# Side-chain swaps in a minibinder against a DUF1904 domain-containing protein

The target was a DUF1904 domain-containing protein from Clostridiaceae.

Target sequence: MLTISLHFPRCSGHERKNRLIKSIVFRVAGRFSLPDQDVRVIFYESEFRSDMEPNLGDFIHIDVVSCPPLVLEEKKALAEILKDEINIFSGTKVDDVSIFIMNSDCESFFE

Starting binder sequence: PVDLKKYYNQDLTFAEKNNKLILVSVYPSKDGSDEPRVDLRIVMRSGNYDLYKDISIEEAERRVDAVLAQ

Predicted complex (target, then binder):
Amino acid sequence: MLTISLHFPRCSGHERKNRLIKSIVFRVAGRFSLPDQDVRVIFYESEFRSDMEPNLGDFIHIDVVSCPPLVLEEKKALAEILKDEINIFSGTKVDDVSIFIMNSDCESFFE
Amino acid sequence: PVDLKKYYNQDLTFAEKNNKLILVSVYPSKDGSDEPRVDLRIVMRSGNYDLYKDISIEEAERRVDAVLAQ
Repeated sequence: MLTISLHFPRCSGHERKNRLIKSIVFRVAGRFSLPDQDVRVIFYESEFRSDMEPNLGDFIHIDVVSCPPLVLEEKKALAEILKDEINIFSGTKVDDVSIFIMNSDCESFFE
Repeated sequence: PVDLKKYYNQDLTFAEKNNKLILVSVYPSKDGSDEPRVDLRIVMRSGNYDLYKDISIEEAERRVDAVLAQ
């Protein structure tokens, strides 16, 4: 189970966001041999951010929670997929992307 | 065979088949031509993808047909 929370500044394009979510689910589920339903992606937009300058230096932040735990090699592979998808979504290389990958045991996951 | 002209002036279109995700955008030419342009991305379960920007309708249809015939 992978939960991926994408934190963007305000941006437009409902279908563009939907394409981003679908491509992340498709690539991540394929890379880690998971059912698509075991990769959950949420797109968040925020107005109030520490980078309040609207057209300069905006950062994109990604939180990932994984159960079972990922090893370092798997974390690196996941981060590369996410960065690549962010670049495609943005239409350019985005330098300020942060990704925090948190491991959990599956006893902490409730459905 | 696919007919991508149905998606003209649609910014975002996608389909899934044969373990591939196909993302298509069909848009007006910048130069005033009446022939639409296409951005095409074909994503594989390996995580690799092919990306074709600003191609003709005919080229895009040929590539999508090849994927669907697999």

All structures and outcomes were computed predictions, and none was measured by experiment.

## 1. Mutant L12E+K20E

The binder swaps L12E+K20E left the design about level with the start by the score, and were not kept. In the first strand, binder L12 had grazed target E15 and R19, whereas E12 grazed only E15. In the second strand, position 20 stayed at the edge of target F26. Both sites were probably peripheral enough to accept an acid, although opposing effects could have cancelled.

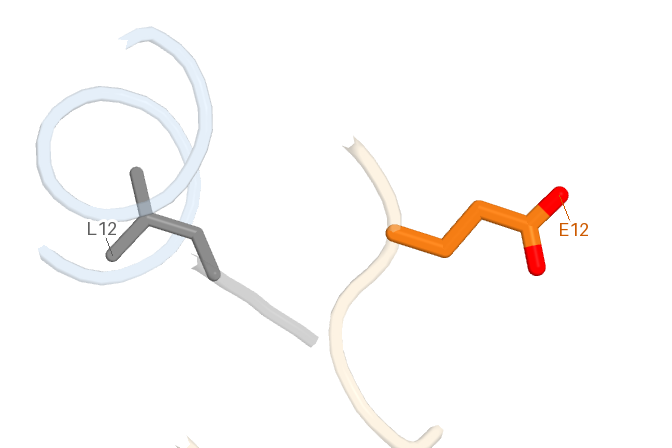
Binder swap L12E, with the old binder laid onto the new pose, the old side chain gray and the new one orange; target residues, otherwise blue, were too distant to draw. The close-ups each come from a single predicted structure, whose polar contacts are dashed; the text counts only contacts that most of the models share.

## 2. Mutant L21F+Y49W

L21F+Y49W was expected to reduce affinity greatly relative to the start. Binder L21, in the second strand, had rested against target K22, S23 and F26. Binder Y49, in the fourth, had lain against target R27, D84 and I88 and hydrogen-bonded to D84. The mutant could not be placed reliably. Either larger side chain may have crowded the target's helices, but their effects were not separated.

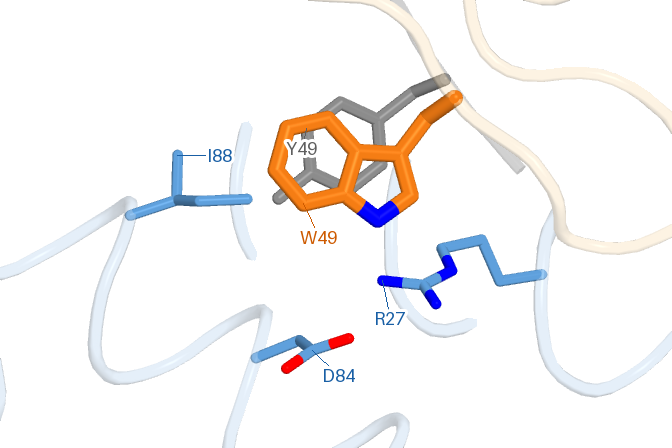
Binder swap Y49W beside target R27, D84 and I88.

## 3. Mutant R45F

R45F was inferior to the start by the score. From a loop, binder R45 had leaned on target F26, hydrogen-bonded to its backbone and formed a salt bridge with target D36. No dependable pose emerged with phenylalanine. Its ring can supply neither polar interaction, which suggested that nonpolar contact alone was insufficient here.

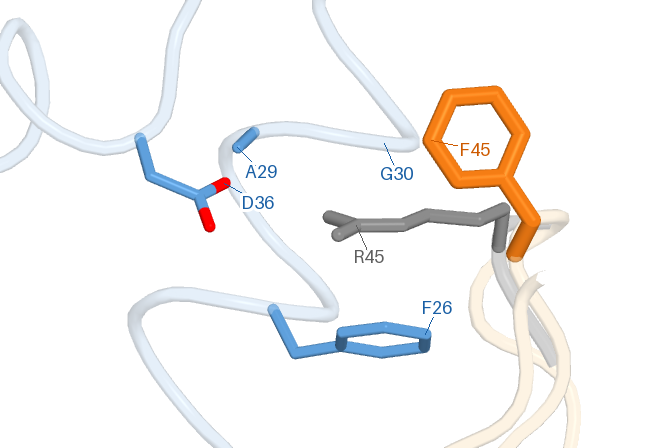
Binder swap R45F with target F26, A29, G30 and D36.

## 4. Mutant L21D

A large reduction in affinity from the start was expected for L21D. The binder's leucine had covered target K22, S23 and F26, and with aspartate the binding mode became uncertain. A short, charged side chain was probably a poor partner for the aromatic ring and costly to remove from water, despite the nearby lysine.

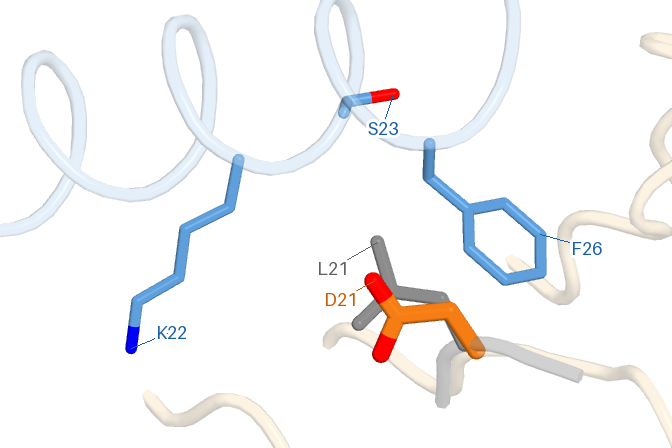
Binder swap L21D facing target K22, S23 and F26.

## 5. Mutant N19V+S25W

By the score, N19V+S25W was far inferior to the start. Binder N19, in a loop, had only brushed target F26, as binder S25 in the second strand had brushed target R19. The mutant had no reliable placement. Tryptophan may have been too bulky for the space beside the arginine, though the loop swap could also have been responsible.

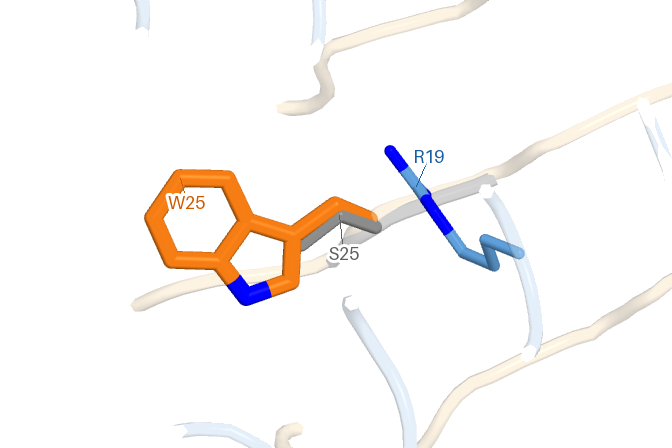
Binder swap S25W near target R19, with the mutant laid onto the earlier design's pose.

## 6. Mutant L12V

L12V was expected to enhance affinity and replaced the start as the running best. Like the leucine, binder V12 made only glancing contact with target E15 and R19. Its neighbour T13, however, gained hydrogen bonds to target E15, including a backbone bond. Valine is smaller and well suited to strands, and may have let this segment settle closer to the target.

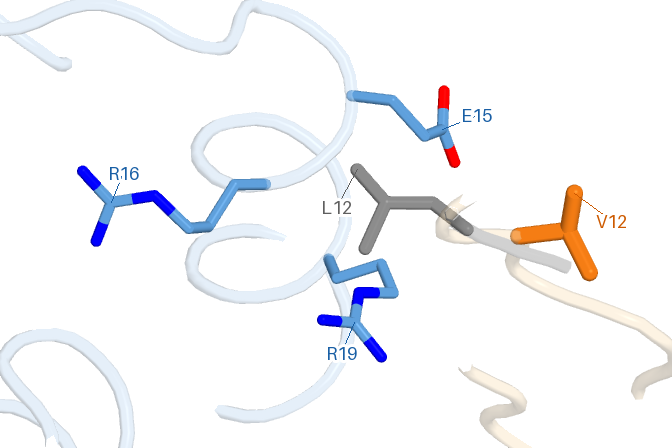
Binder swap L12V with target E15, R16 and R19.

## 7. Mutant R45E

R45E was far inferior to the running best by the score. Binder R45 had contacted target F26 and paired with target D36, and the glutamate mutant could not be positioned with confidence. Reversing the charge probably turned attraction to D36 into repulsion. Together with R45F, this pointed to a need for positive charge in the loop.

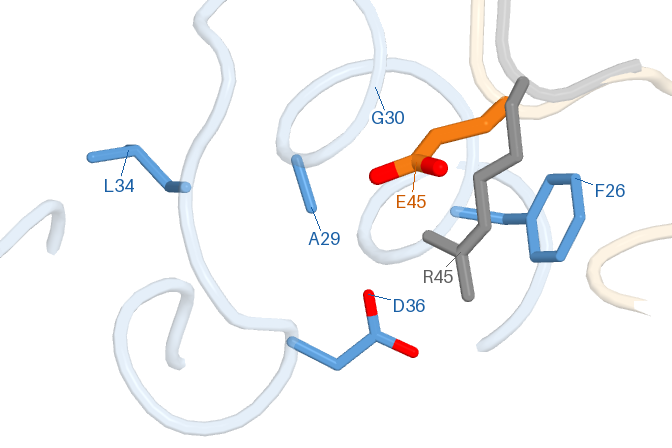
Binder swap R45E, laid onto the earlier design's pose, with target F26, A29, G30, L34 and D36.

## 8. Mutant L23K

The swap L23K was expected to reduce affinity sharply. Binder L23, in the second strand, had rested against target R19, and the lysine mutant yielded no trustworthy complex. Leucine can lie along the hydrocarbon portion of an arginine, whereas lysine presumably brought a repelling charge to the same spot.

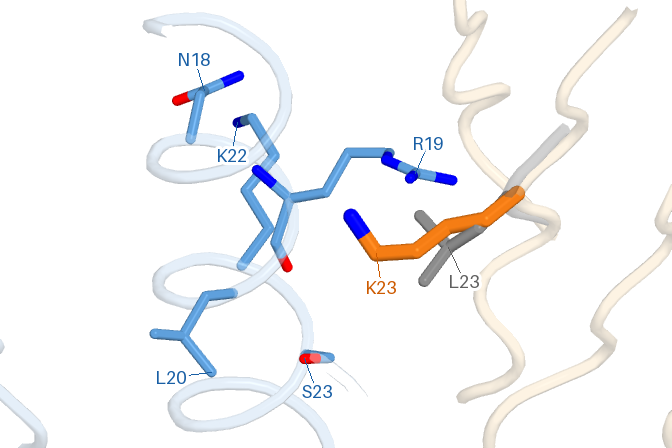
Binder swap L23K, laid onto the earlier design's pose, with target N18, R19, L20, K22 and S23.

## 9. Mutant M44W+Y49G

M44W+Y49G proved far inferior by the score. Binder position 44, in the third strand, skimmed target F26 both before and after. Binder G49 retained none of the tyrosine's contacts with target R27, D84 and I88. Elsewhere, binder R41 gained contact with target I88, but binder T13 lost its backbone hydrogen bond to target E15 and its contact with K22, and binder L21 parted from target S23. Removal of the tyrosine seemed the likelier cause, although it was not isolated here.

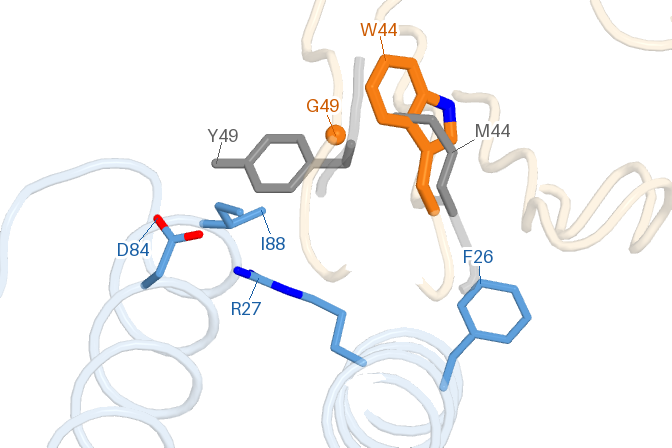
Binder swaps M44W+Y49G with target F26, R27, D84 and I88.

## 10. Mutant D11N+R41M

Affinity was expected to be greatly reduced by D11N+R41M. Binder D11, in the first strand, had sat against target R19 in a salt bridge. Binder R41, in the third, had bridged to target E85 while lying near the like charge of target R27. The mutant's pose was unresolved. Neutral replacements could sustain neither bridge, a plausible cause that could not be apportioned between the swaps.

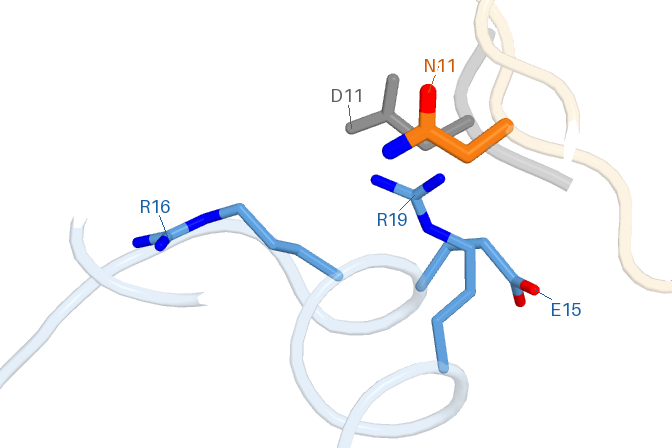
Binder swap D11N, laid onto the earlier design's pose, with target E15, R16 and R19.

## 11. Mutant Q10R

Q10R was superior by the score and joined L12V in the running best. Binder Q10, in the first strand, had made no lasting target contact, whereas R10 reached target E15 and formed a salt bridge. Binder D11 gained a backbone hydrogen bond to that glutamate, while binder T13 lost its hydrogen bonds to it. The new charge pair and backbone bond apparently outweighed the loss.

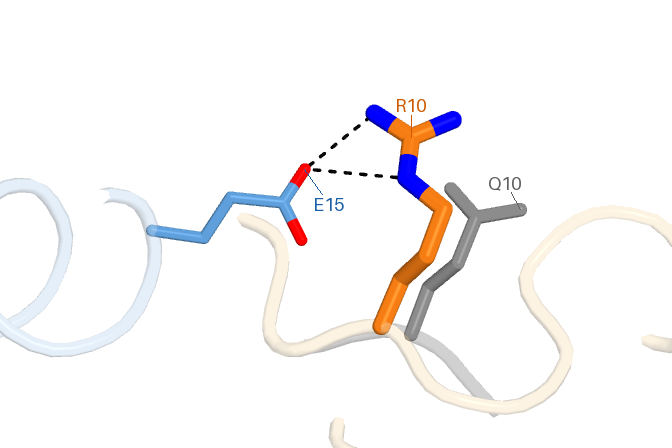
Binder swap Q10R beside target E15.

## 12. Mutant Y49L

Y49L was expected to reduce affinity relative to the new running best. Binder L49 still touched target R27 and I88, but lacked the tyrosine's contact and hydrogen bond with target D84. Binder L21 also lost contact with target S23. Leucine thus appeared to fill only the nonpolar part of the role, having neither the reach nor the hydroxyl of tyrosine.

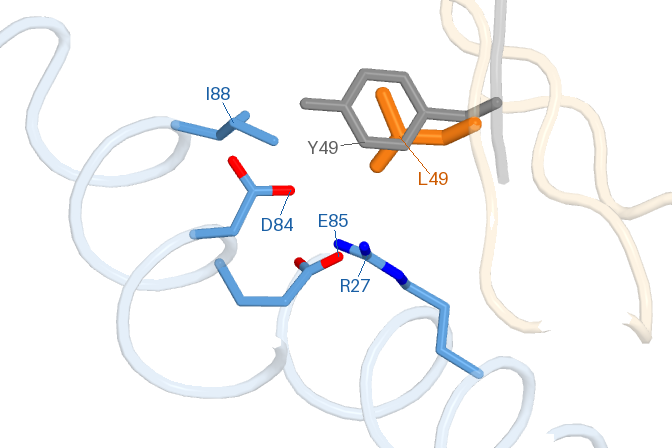
Binder swap Y49L with target R27, D84, E85 and I88.

## 13. Mutant D11A+L21D

The pair D11A+L21D was far inferior by the score. Binder D11 had contacted target R16 and R19, with a salt bridge to R19 and a backbone hydrogen bond to target E15. Binder L21 had covered target K22, S23 and F26. No credible pose remained. Because L21D alone had been very damaging in the starting design, the result revealed little about D11A.

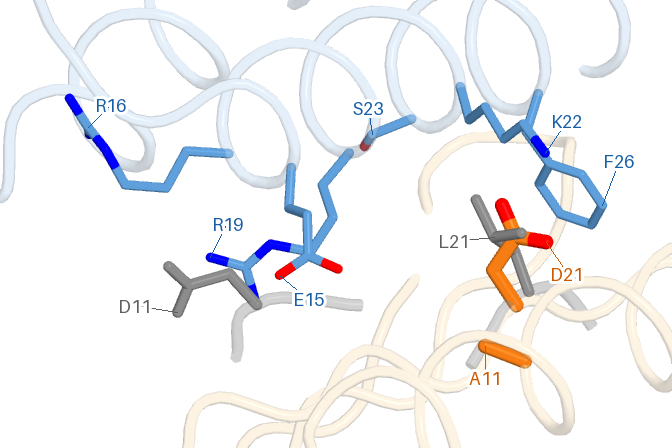
Binder swaps D11A+L21D, laid onto the earlier design's pose, with target E15, R16, R19, K22, S23 and F26.

## 14. Mutant N9G+T13I

Enhanced affinity was expected for N9G+T13I, and both first-strand swaps were carried forward. Binder position 9 had no persistent target contact in either form. Binder T13 had rested on target K22, and I13 extended this contact to target R19, while binder E16 gained a salt bridge with target K22. Isoleucine may have better matched the hydrocarbon stems of these basic residues, but an indirect contribution from glycine could not be excluded.

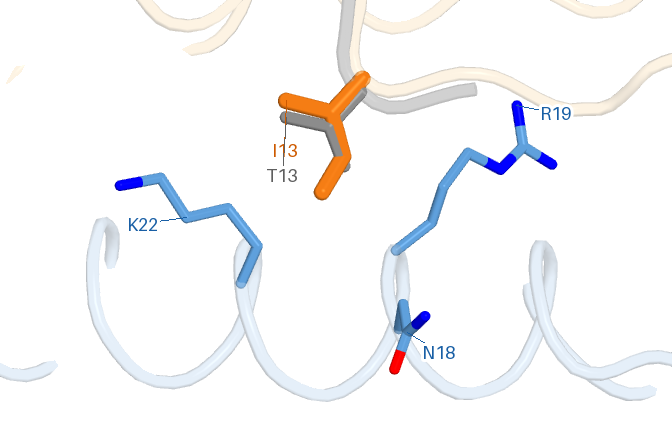
Binder swap T13I with target N18, R19 and K22.

## 15. Mutant R41V

R41V was expected to reduce affinity markedly. Binder V41 only grazed target R19 and I88, and the arginine's salt bridge to target E85 was gone. Binder Y49 also lost its hydrogen bond to target D84. New hydrogen bonds from binder R45 and K53 to the backbones of target F26 and G91, respectively, did not compensate. The arginine's bridge and length were probably worth more than relief from the like charge of target R27.

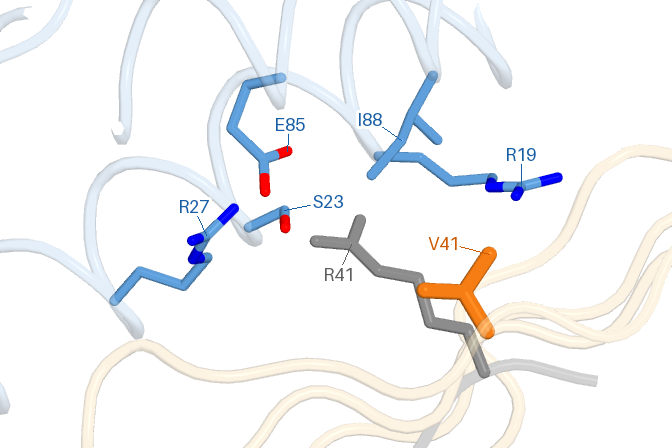
Binder swap R41V with target R19, S23, R27, E85 and I88.

## 16. Mutant F14Y

F14Y was expected to leave affinity about unchanged, and the running best stood. Neither ring at this first-strand binder position engaged the target consistently, so the added hydroxyl presumably had no partner across the interface.

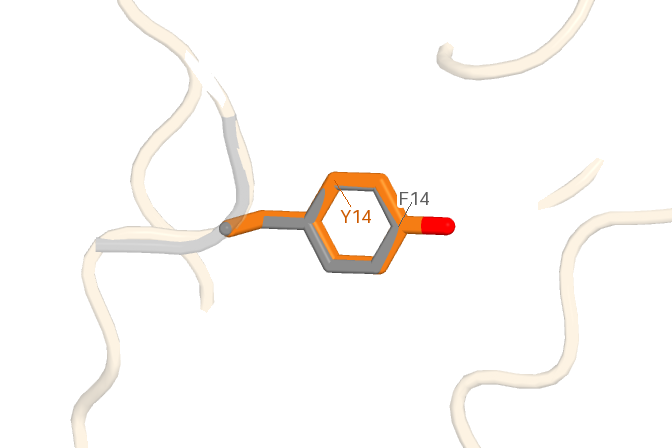
Binder swap F14Y, with no target residue near enough to draw.

## 17. Mutant V12A

By the score, V12A was comparable to the running best, and it was not adopted. Binder A12 made the same marginal contacts with target E15 and R19 as valine. The earlier benefit of L12V therefore seemed to come from smaller size more than from valine's branching or preference for strands.

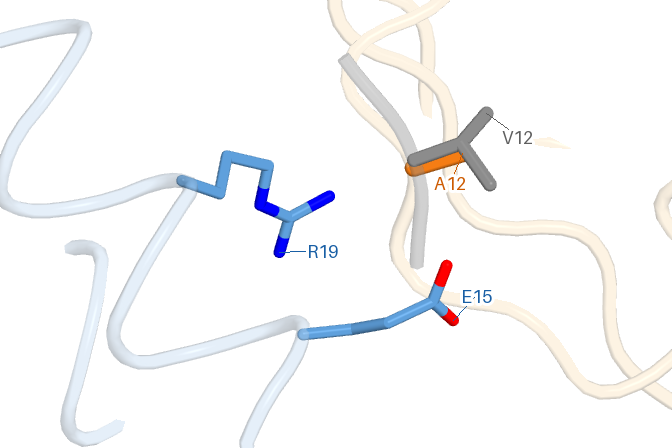
Binder swap V12A near target E15 and R19.

## 18. Mutant V12M

V12M was inferior by the score. Binder M12 still only brushed target E15 and R19, but binder S25 lost a hydrogen bond to target R19, while binder R45 gained one to the backbone of target F26. The longer side chain may have disturbed the arrangement around R19, consistent with leucine also having fared worse than valine.

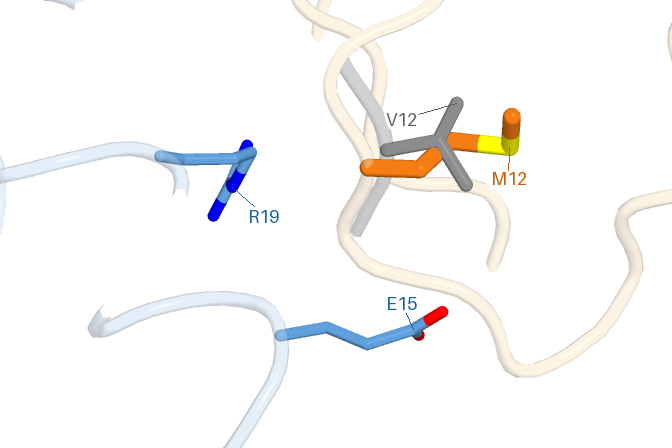
Binder swap V12M near target E15 and R19.

## Final design and target preferences

The best design overall carried N9G+Q10R+L12V+T13I, all in the first strand. It was far superior to the start by the score, and its interface was predicted with confidence.

Final binder sequence: PVDLKKYYGRDVIFAEKNNKLILVSVYPSKDGSDEPRVDLRIVMRSGNYDLYKDISIEEAERRVDAVLAQ

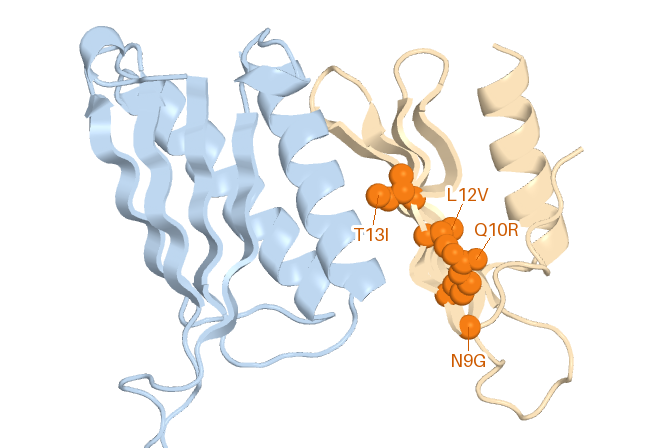
The whole final complex, with the target pale blue, the binder pale orange and side chains that differ from the start as orange spheres.

The predictions favored nonpolar binder side chains along the target helix bearing R19, K22, S23, F26 and R27. These were I13, L21 and L23, together with V43, which was never varied. At binder position 49 they favored tyrosine, which combined contact with target R27 and I88 and a hydrogen bond to target D84.

Around this patch they favored complementary charges, most clearly arginines at binder positions 10, 41 and 45, opposite target E15, E85 and D36, respectively. Acidic binder residues D11 and E16 lay against target R19 and K22, although neither was varied alone. Binder position 12 did best with a small residue, valine or alanine.

The predictions argued against aspartate at binder position 21, lysine at 23, a long side chain at 12, and replacement of R41, R45 or Y49. Added aromatic bulk at binder positions 21, 25, 44 and 49 also accompanied large predicted losses, but only in paired swaps, so that warning was less certain.